Engineer: What is the target?

Analyst: It is a DUF503 domain-containing protein from Bacillota, possibly just one domain of it. The site is mostly helical, bordered by strands and loops, and mixes aromatic, aliphatic and charged side chains.

Engineer: The target sequence is: MFIYLLEVELLLEDCYSLKDKRRIIRSILDYARNQLKISSCEISNHDTYNLTRLGFVTISNQRNLAKDMLEQWLERIISYYPVQLQHYIIEER

The starting binder, an antibody Fv numbered sequentially along each chain, is: VH: EVQLVESGGGLIQPGGSLRLSCSASEFTLDDYVMTWVRQAPGKGLEWVSIIGLFGRTNYADSVKGRFSISRDDSRNTLYLQMNSLRAEDTAVYYCARLSQELVEYRFLDSLDIWGQGTMVTVSS VL: QSALTQPPSASGSPGQSVTISCTGTRSDAGRYDYISWYQQHPGKAPKLIISEVSHRPSGVPARFSGSKSGNRASLTVSGLQTEDEADYYCSSPLLRERRIVFGTGTKVTVL

Backbone model:
């Protein structure tokens, strides 16, 4: 049984209000919960309207599947959402 | 039942402008990444433009600076504004939807729904 | 330069198998890990037949199959039927670049 963590720090493009930030973050986190069936939350930078740090955790009985899914999810976040990747970590726990 | 319908094609002179529309039925356009793909007569498929969630866009080099993709959530409609048209822009233009399905831990990043296409002819 | 290359044509008799290749360039090594295939009959819009190398959408006949080895993806049509005569395109979504690349296309003829 393998547990993987993705932590990602994102700069929000053309985002000038906490309302706009919350729309983007909620969409990312809700997709992860509802479609990917993984645990997700905003970890830090709650007071900064154009910066966020998000966390995602998944479990699988196959090591490569859990890791590969999180890598694809990261690519999808940076491709589909108006964000720029600042930093990320993918770790087995 | 899930459907895309393009319109707005026609005959235009070089240097002219034209706006294509793509209406979506039975799904919300704003929830999906959307694309324009074109096909010149007798030729292959060529990607033209993409619009992501929350409005992030990109364009093929051949149309960059001349074409603009957008959408109107209230009308559930995708647009392609084409300016400074050239003869080589003559093609059938399709709109298409990028899938959001996840199967066996893999994202299906494929164009699962296509419209019927609308013909744009750029000729003197 | 980043085009996906396909043979311009392929043919087979009814009941035979036809395999179409889709090859990325070396300058794009690893960029074309996930390939989809589209079928297009004359005068019609393209239709998705294989997603992400080998996944067959609902409603697509089982005689269509996909595979990949290295930088080469393949579409195989087994038990070829006359309605399989069409143009076939491979495609890869380069989502990090917010681009989509199409192959050069293959005309399949049923003899």
């Amino acid at each position: 049984m393998f547990i993987y963590l993705l932590e990602v720090e994102l700069l929000l493009e053309d985002c000038y209000s906490l309302k706009d930030k919350r729309r983007i973050i909620r969409s990312i986190l809700d997709y992860a919960r509802n479609q990917l069936k993984i645990s997700s939350c905003e970890i830090s930078n709650h007071d900064t309207y154009n910066l966020t740090r998000l966390g995602f955790v998944t479990i699988s009985n196959q090591r490569n599947l859990a890791k590969d899914m999180l890598e694809q999810w990261l690519e999808r976040i940076i491709s589909y959402y108006p964000v720029q990747l600042q930093h990320y970590i993918i770790e087995e726990r | 039942e899930v459907q895309l319908v393009e319109s707005g094609g026609g005959l235009i002179q070089p240097g002219g402008s034209l706006r294509l529309s793509c209406s979506a039925s039975e799904f919300t356009l704003d929830d999906y990444v959307m694309t324009w793909v074109r096909q010149a007569p007798g030729k292959g498929l060529e990607w033209v433009s993409i619009i992501g969630l929350f409005g992030r866009t990109n364009y093929a080099d051949s149309v960059k600076g001349r074409f603009s993709i957008s959408r109107d959530d209230s009308r559930n409609t995708l647009y392609l504004q084409m300016n400074s048209l050239r003869a080589e822009d003559t093609a059938v233009y399709y709109c298409a939807r990028l899938s959001q399905e996840l199967v066996e831990y893999r994202f299906l990043d494929s164009l699962d729904i296509w419209g019927q296409g609308t013909m744009v002819t750029v000729s003197s | 330069q980043s085009a996906l290359t396909q043979p311009p044509s392929a043919s087979g008799s009814p009941g035979q198998s036809v395999t179409i290749s889709c090859t990325g360039t070396r300058s794009d090594a690893g960029r074309y890990d996930y390939i989809s295939w589209y079928q297009q009959h004359p005068g019609k819009a393209p239709k998705l037949i294989i997603s992400e190398v080998s996944h067959r959408p609902s409603g697509v006949p089982a005689r269509f199959s996909g595979s990949k080895s290295g930088n080469r993806a393949s579409l195989t049509v087994s038990g070829l039927q006359t309605e399989d005569e069409a143009d076939y395109y491979c495609s890869s979504p380069l989502l990090r670049e917010r681009r989509i690349v199409f192959g050069t296309g293959t005309k399949v003829t049923v003899l």

How do we know what each replacement does?

Analyst: All structures and outcomes here are computed, with none measured experimentally. Binder residues carry a VH or VL label, and unlabelled residues belong to the target.

Engineer: The first mutant takes VH Leu53 to Val, in CDR-H2. The leucine lies against Tyr80 and Tyr81 and shares a backbone hydrogen bond with Tyr80. What happens?

Analyst: Predicted binding is weaker, so the starting design stays. Valine still touches Tyr80 but loses Tyr81 and the hydrogen bond, and VL Leu95 also loses contact with Tyr80. Valine is probably too short to span both rings.

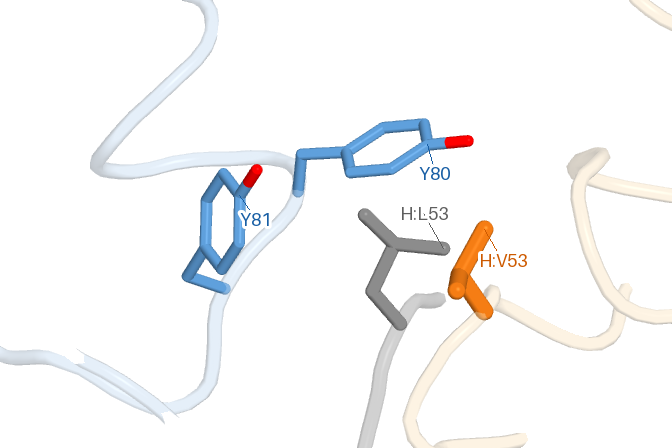
VH Leu53 to Val beside Tyr80 and Tyr81, with the old side chain gray, the new one orange and target residues blue. Dashes in these pictures mark polar contacts in a single prediction; the discussion ignores those that don't recur across predictions.

Engineer: What about VH Phe54 to Gly? That ring rests against Arg23, Ile24, Ser27, Tyr81 and Pro82.

Analyst: The mutant outperforms the start in silico and becomes the best design so far. Glycine gives up those contacts and forms a backbone hydrogen bond with Tyr80. In CDR-H3, VH Tyr105 gains Ser60 and a hydrogen bond to the Ile59 backbone, while VH Phe107 trades Tyr31 for Met69. Removing the ring may let the binder seat itself better.

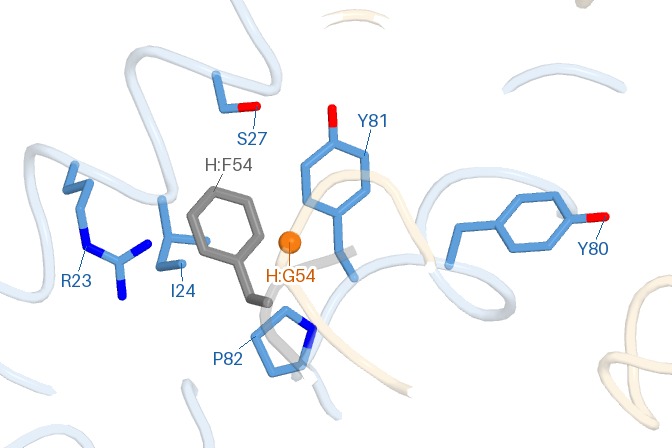
VH Phe54 to Gly, with Arg23, Ile24, Ser27, Tyr80, Tyr81 and Pro82.

Engineer: VH Phe107 sits among Leu36, Met69, Gln72, Trp73 and Arg76, and its backbone hydrogen-bonds to Gln72. How does VH Phe107 to Glu fare?

Analyst: It is predicted to destabilize the complex severely, and no reliable binding arrangement emerges. Despite the nearby Arg76, this pocket is largely hydrophobic, so losing the ring and burying a charge is probably costly.

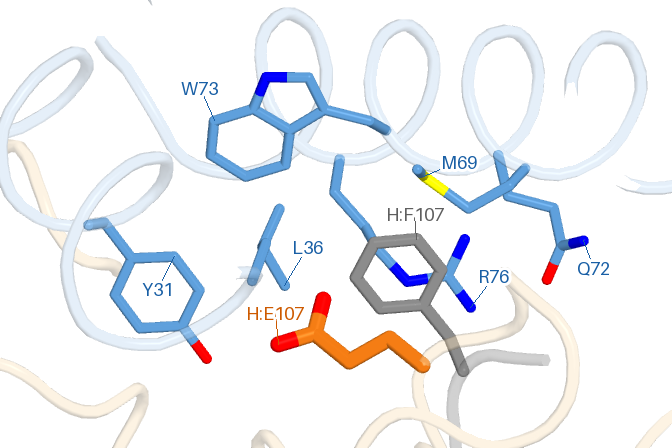
VH Phe107 to Glu, laid onto the earlier design's pose, with Tyr31, Leu36, Met69, Gln72, Trp73 and Arg76.

Engineer: Consider VH Tyr105 to Ile. The tyrosine contacts Ser60, Leu65 and Met69 and hydrogen-bonds to the Ile59 backbone.

Analyst: That is inferior by the score. Isoleucine keeps Leu65 and makes a backbone hydrogen bond to Gln72, but loses Met69 and the strand residues Ile59 and Ser60. Bridging helix and strand seems to need tyrosine's length and hydroxyl.

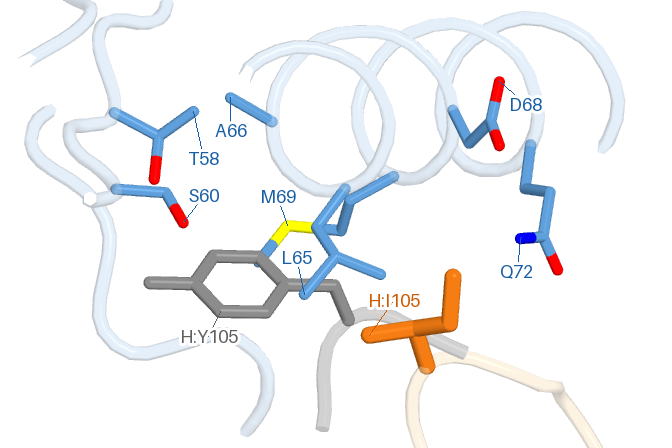
VH Tyr105 to Ile, with Ser60, Leu65, Met69 and Gln72.

Engineer: And VH Tyr105 to Gly, removing the side chain that makes those contacts?

Analyst: Predicted binding is far weaker, so the tyrosine stays. Glycine only grazes Leu65, Met69 and Gln72. VH Phe107 loses Met69 and Trp73, and VH Gln100 loses its backbone hydrogen bond to Tyr31. New contacts from VH Gln100 to Gln35 and VH Arg56 to Tyr80 do not compensate. Bulk here probably helps hold the rest of CDR-H3 in place.

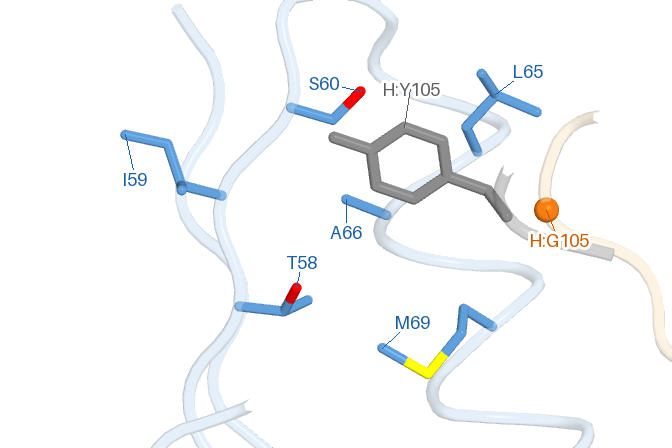
VH Tyr105 to Gly, with Ile59, Ser60, Leu65 and Met69.

Engineer: VH Arg56 forms a salt bridge with Glu13 and hydrogen bonds to the backbone of Ile78, Tyr81 and Val83. What does VH Arg56 to Lys do?

Analyst: The predicted effect is about neutral, and arginine is retained. Lysine keeps the salt bridge and the Tyr81 bond and lies against Tyr81 and Pro82, while VH Tyr105 gains a backbone bond to Gln72. The shared positive charge may matter more than arginine's extra hydrogen bonds.

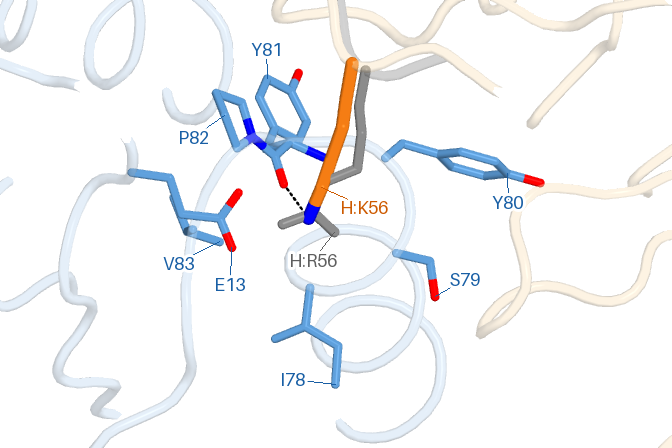
VH Arg56 to Lys, with Glu13, Ile78, Tyr81, Pro82 and Val83.

Engineer: Take VH Phe107 to Trp, where phenylalanine occupies the pocket of Leu36, Met69, Gln72, Trp73 and Arg76.

Analyst: This mutant underperforms in silico and is dropped. Tryptophan touches the same residues and hydrogen-bonds to the Met69 backbone, and VH Arg56 gains contact with Tyr81, but the bond to Gln72 disappears. The pocket may tolerate a larger ring better than a charge while still fitting phenylalanine best.

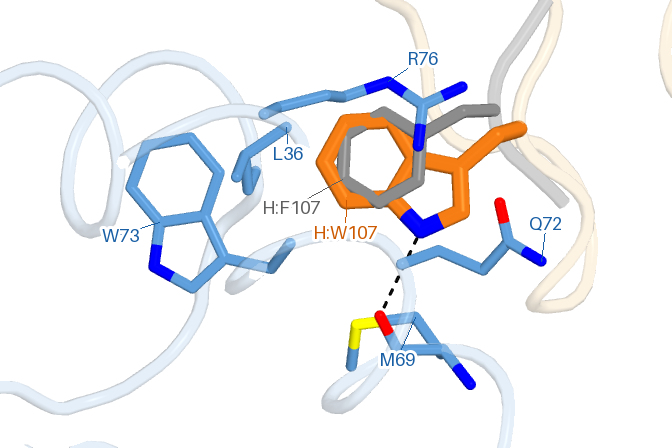
VH Phe107 to Trp, with Leu36, Met69, Gln72, Trp73 and Arg76.

Engineer: In CDR-L1, VL Tyr34 only brushes Glu75 and Arg76. What about VL Tyr34 to Asp?

Analyst: The predicted effect is negative, so tyrosine remains. Aspartate makes no lasting contact with the target. So small a loss hardly explains the result, though a negative charge near Glu75 could be unfavorable.

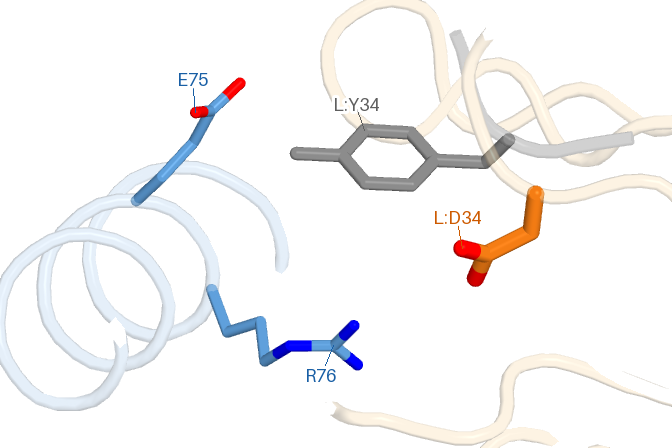
VL Tyr34 to Asp, with Glu75 and Arg76.

Engineer: In CDR-H1, VH Val33 rests against Tyr80. How does VH Val33 to Phe turn out?

Analyst: It is far inferior by the score and is discarded, with no dependable model of the complex. Several binder residues already surround Tyr80, so there is probably no room for a ring here.

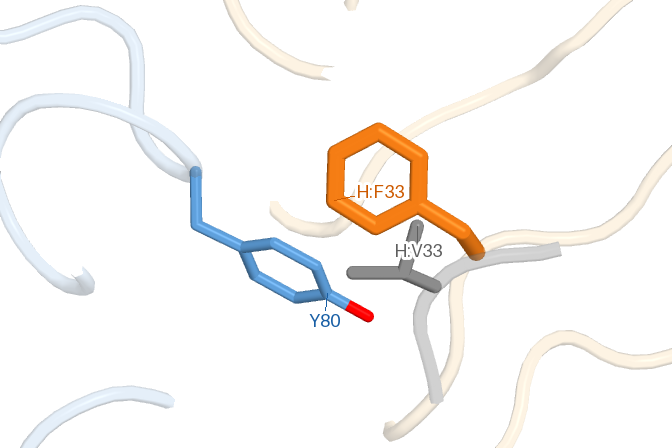
VH Val33 to Phe, with Tyr80.

Engineer: Now VH Leu53 to Ile. In the best design so far, the leucine contacts just Tyr81.

Analyst: Predicted binding is essentially unchanged, and leucine is kept. Isoleucine holds Tyr81 and adds Tyr31. Unlike valine, it matches leucine in size, which may be why it serves equally well.

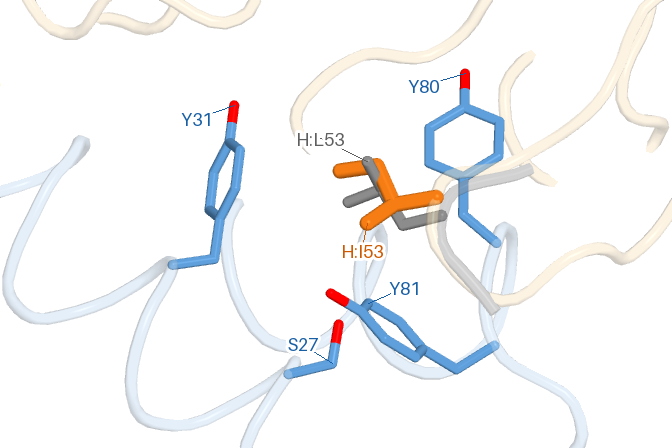
VH Leu53 to Ile, with Tyr31, Tyr80 and Tyr81.

Engineer: VH Gly54 shares a backbone hydrogen bond with Tyr80. What follows from VH Gly54 to Asp?

Analyst: The predicted effect is strongly negative, with no trustworthy placement on the target, so glycine stays. The loop may need glycine's flexibility or close approach. Since phenylalanine is tolerated better than aspartate, size alone is an unlikely cause, and a negative charge near the target's backbone carbonyls may add to the cost.

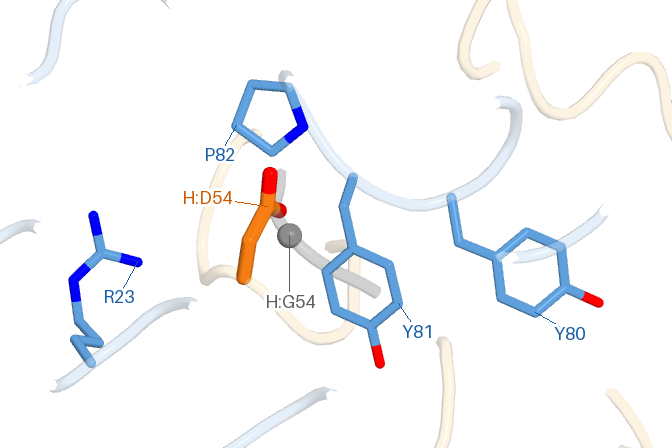
VH Gly54 to Asp, with Arg23, Tyr80, Tyr81 and Pro82.

Engineer: In CDR-L3, VL Leu95 touches Glu75, Arg76 and Tyr80, and its backbone hydrogen-bonds to Ser79. What about VL Leu95 to Met?

Analyst: The two are about level by the score, so leucine stays. Methionine loses Glu75 but keeps Arg76, Tyr80 and the backbone bond. Another hydrophobic side chain of similar size apparently does the same job.

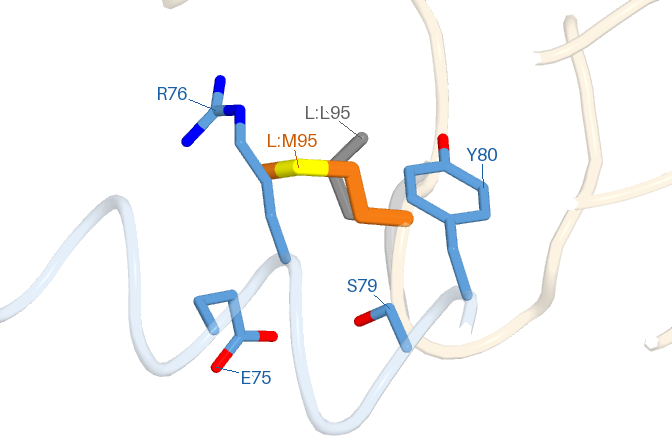
VL Leu95 to Met, with Glu75, Arg76, Ser79 and Tyr80.

Engineer: What does VH Leu53 to Phe do, replacing the leucine that lies against Tyr81?

Analyst: It is predicted to stabilize the complex and joins VH Gly54 in the best design so far. Phenylalanine contacts both Tyr80 and Tyr81 and shares a backbone hydrogen bond with Tyr80. VH Arg56 now also lies against both tyrosines, and VH Gln100 gains Arg76 while losing its bond to Tyr31. Taken with valine and isoleucine, this suggests the position rewards more hydrophobic surface against the tyrosine pair.

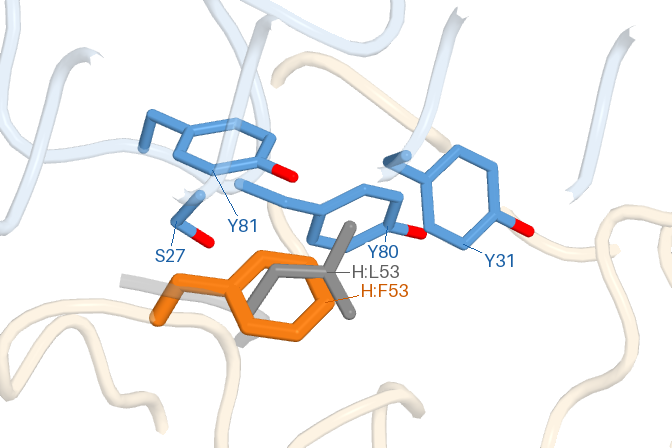
VH Leu53 to Phe, with Tyr31, Tyr80 and Tyr81.

Engineer: VH Gln100 now touches Arg76 and Tyr80. How does VH Gln100 to Met compare?

Analyst: Predicted binding is stronger, and the replacement is carried forward. Methionine keeps both contacts and adds Tyr31, while VH Tyr105 gains Ala66. A flexible nonpolar chain probably suits the space between these aromatic rings better than a polar amide does.

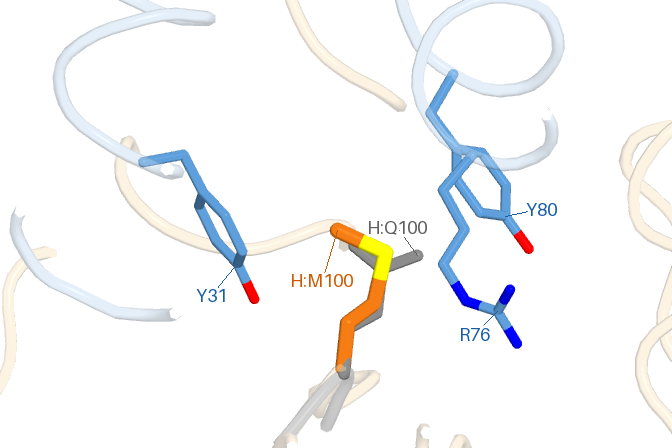
VH Gln100 to Met, with Tyr31, Arg76 and Tyr80.

Engineer: VL Arg96 makes only glancing contact with Glu75, Ile78 and Ser79. What about VL Arg96 to Lys?

Analyst: It performs about the same in silico and is not adopted. Lysine has no persistent target contact, VH Arg56 loses Pro82, and VL Arg98 loses a hydrogen bond to the Ser79 backbone. The position seems peripheral in this design.

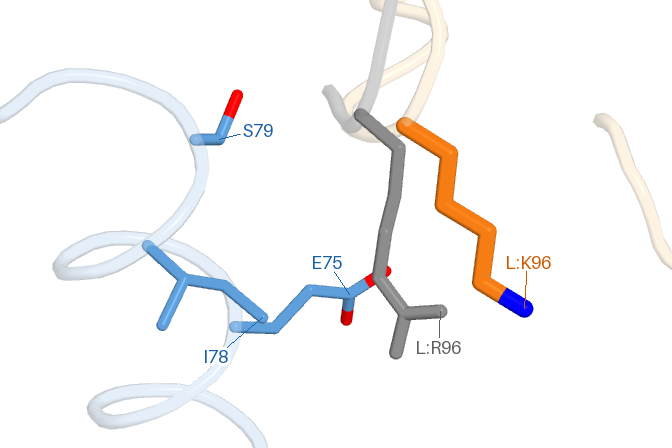
VL Arg96 to Lys, with Glu75, Ile78 and Ser79.

Engineer: And VL Arg96 to Gly, removing that lightly contacting side chain and its charge?

Analyst: Predicted binding hardly changes, and arginine stays. Glycine just skims Ser79, and VH Arg56 loses its bond to the Ile78 backbone. Although VL Arg96 forms a salt bridge with Glu75 in the starting design, its charge now appears dispensable.

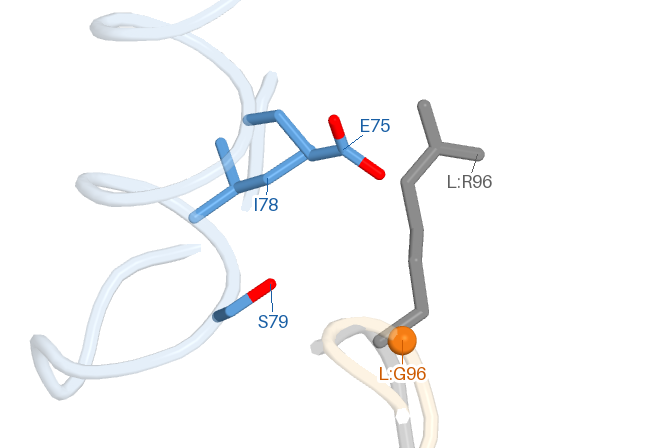
VL Arg96 to Gly, with Glu75, Ile78 and Ser79.

Engineer: Consider VL Leu95 to Ile. The leucine still contacts Glu75, Arg76 and Tyr80, with its backbone bonded to Ser79.

Analyst: The predicted effect is neutral, so leucine is retained. Isoleucine preserves all those contacts. As with methionine, the exact shape seems to matter little, and the backbone bond needs no particular side chain.

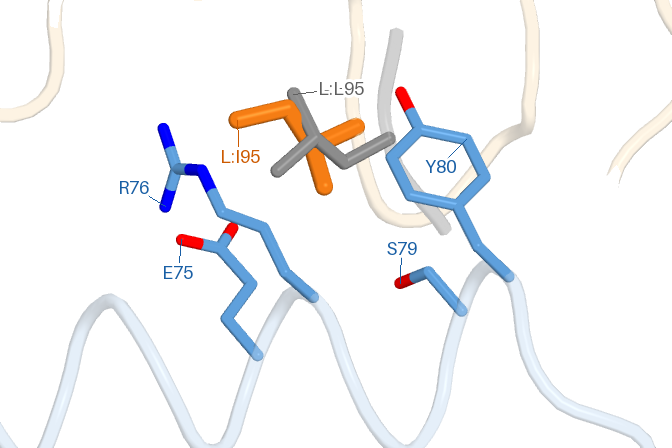
VL Leu95 to Ile, with Glu75, Arg76, Ser79 and Tyr80.

Engineer: Which design is best overall?

Analyst: The one combining VH Phe54 to Gly, VH Leu53 to Phe and VH Gln100 to Met. Its predicted binding is far stronger than the starting design's, and its interface is modelled with confidence. Its sequence is: VH: EVQLVESGGGLIQPGGSLRLSCSASEFTLDDYVMTWVRQAPGKGLEWVSIIGFGGRTNYADSVKGRFSISRDDSRNTLYLQMNSLRAEDTAVYYCARLSMELVEYRFLDSLDIWGQGTMVTVSS VL: QSALTQPPSASGSPGQSVTISCTGTRSDAGRYDYISWYQQHPGKAPKLIISEVSHRPSGVPARFSGSKSGNRASLTVSGLQTEDEADYYCSSPLLRERRIVFGTGTKVTVL

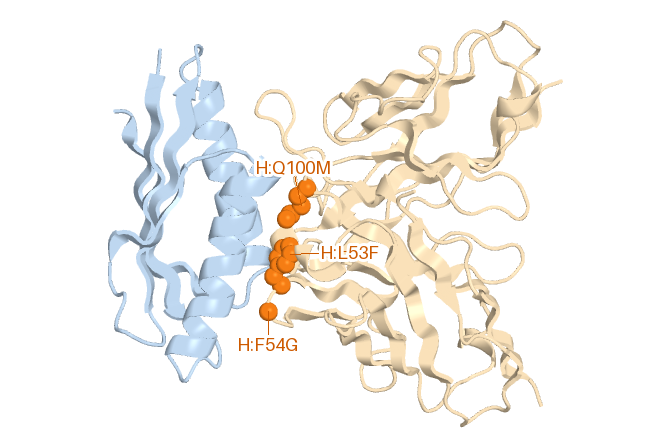
The whole final complex, with the target pale blue, the binder pale orange and side chains that differ from the start as orange spheres.

Engineer: So what does this target want from a binder?

Analyst: The predictions favor enclosing Tyr80 in well-fitted hydrophobic side chains: a small one like VH Val33, an aromatic VH Phe53, a flexible VH Met100 and a medium-sized one at VL position 95. They favor glycine at VH position 54, and arginine or lysine at VH position 56, facing Glu13 and the backbone around Tyr81. In CDR-H3, they favor VH Phe107 in the pocket by Trp73 and VH Tyr105 reaching past Leu65 to the strand. VH Leu98 on Tyr80, VH Leu102 on Leu36 and Met69, and the salt bridge from VH Asp109 to Arg76 also contribute contacts, though none is varied here.

VL position 96 appears tolerant. The predictions argue against acidic residues at VH positions 54 and 107 or VL position 34, larger rings at VH position 107, a ring at VH position 33, and shorter side chains at VH positions 53 and 105.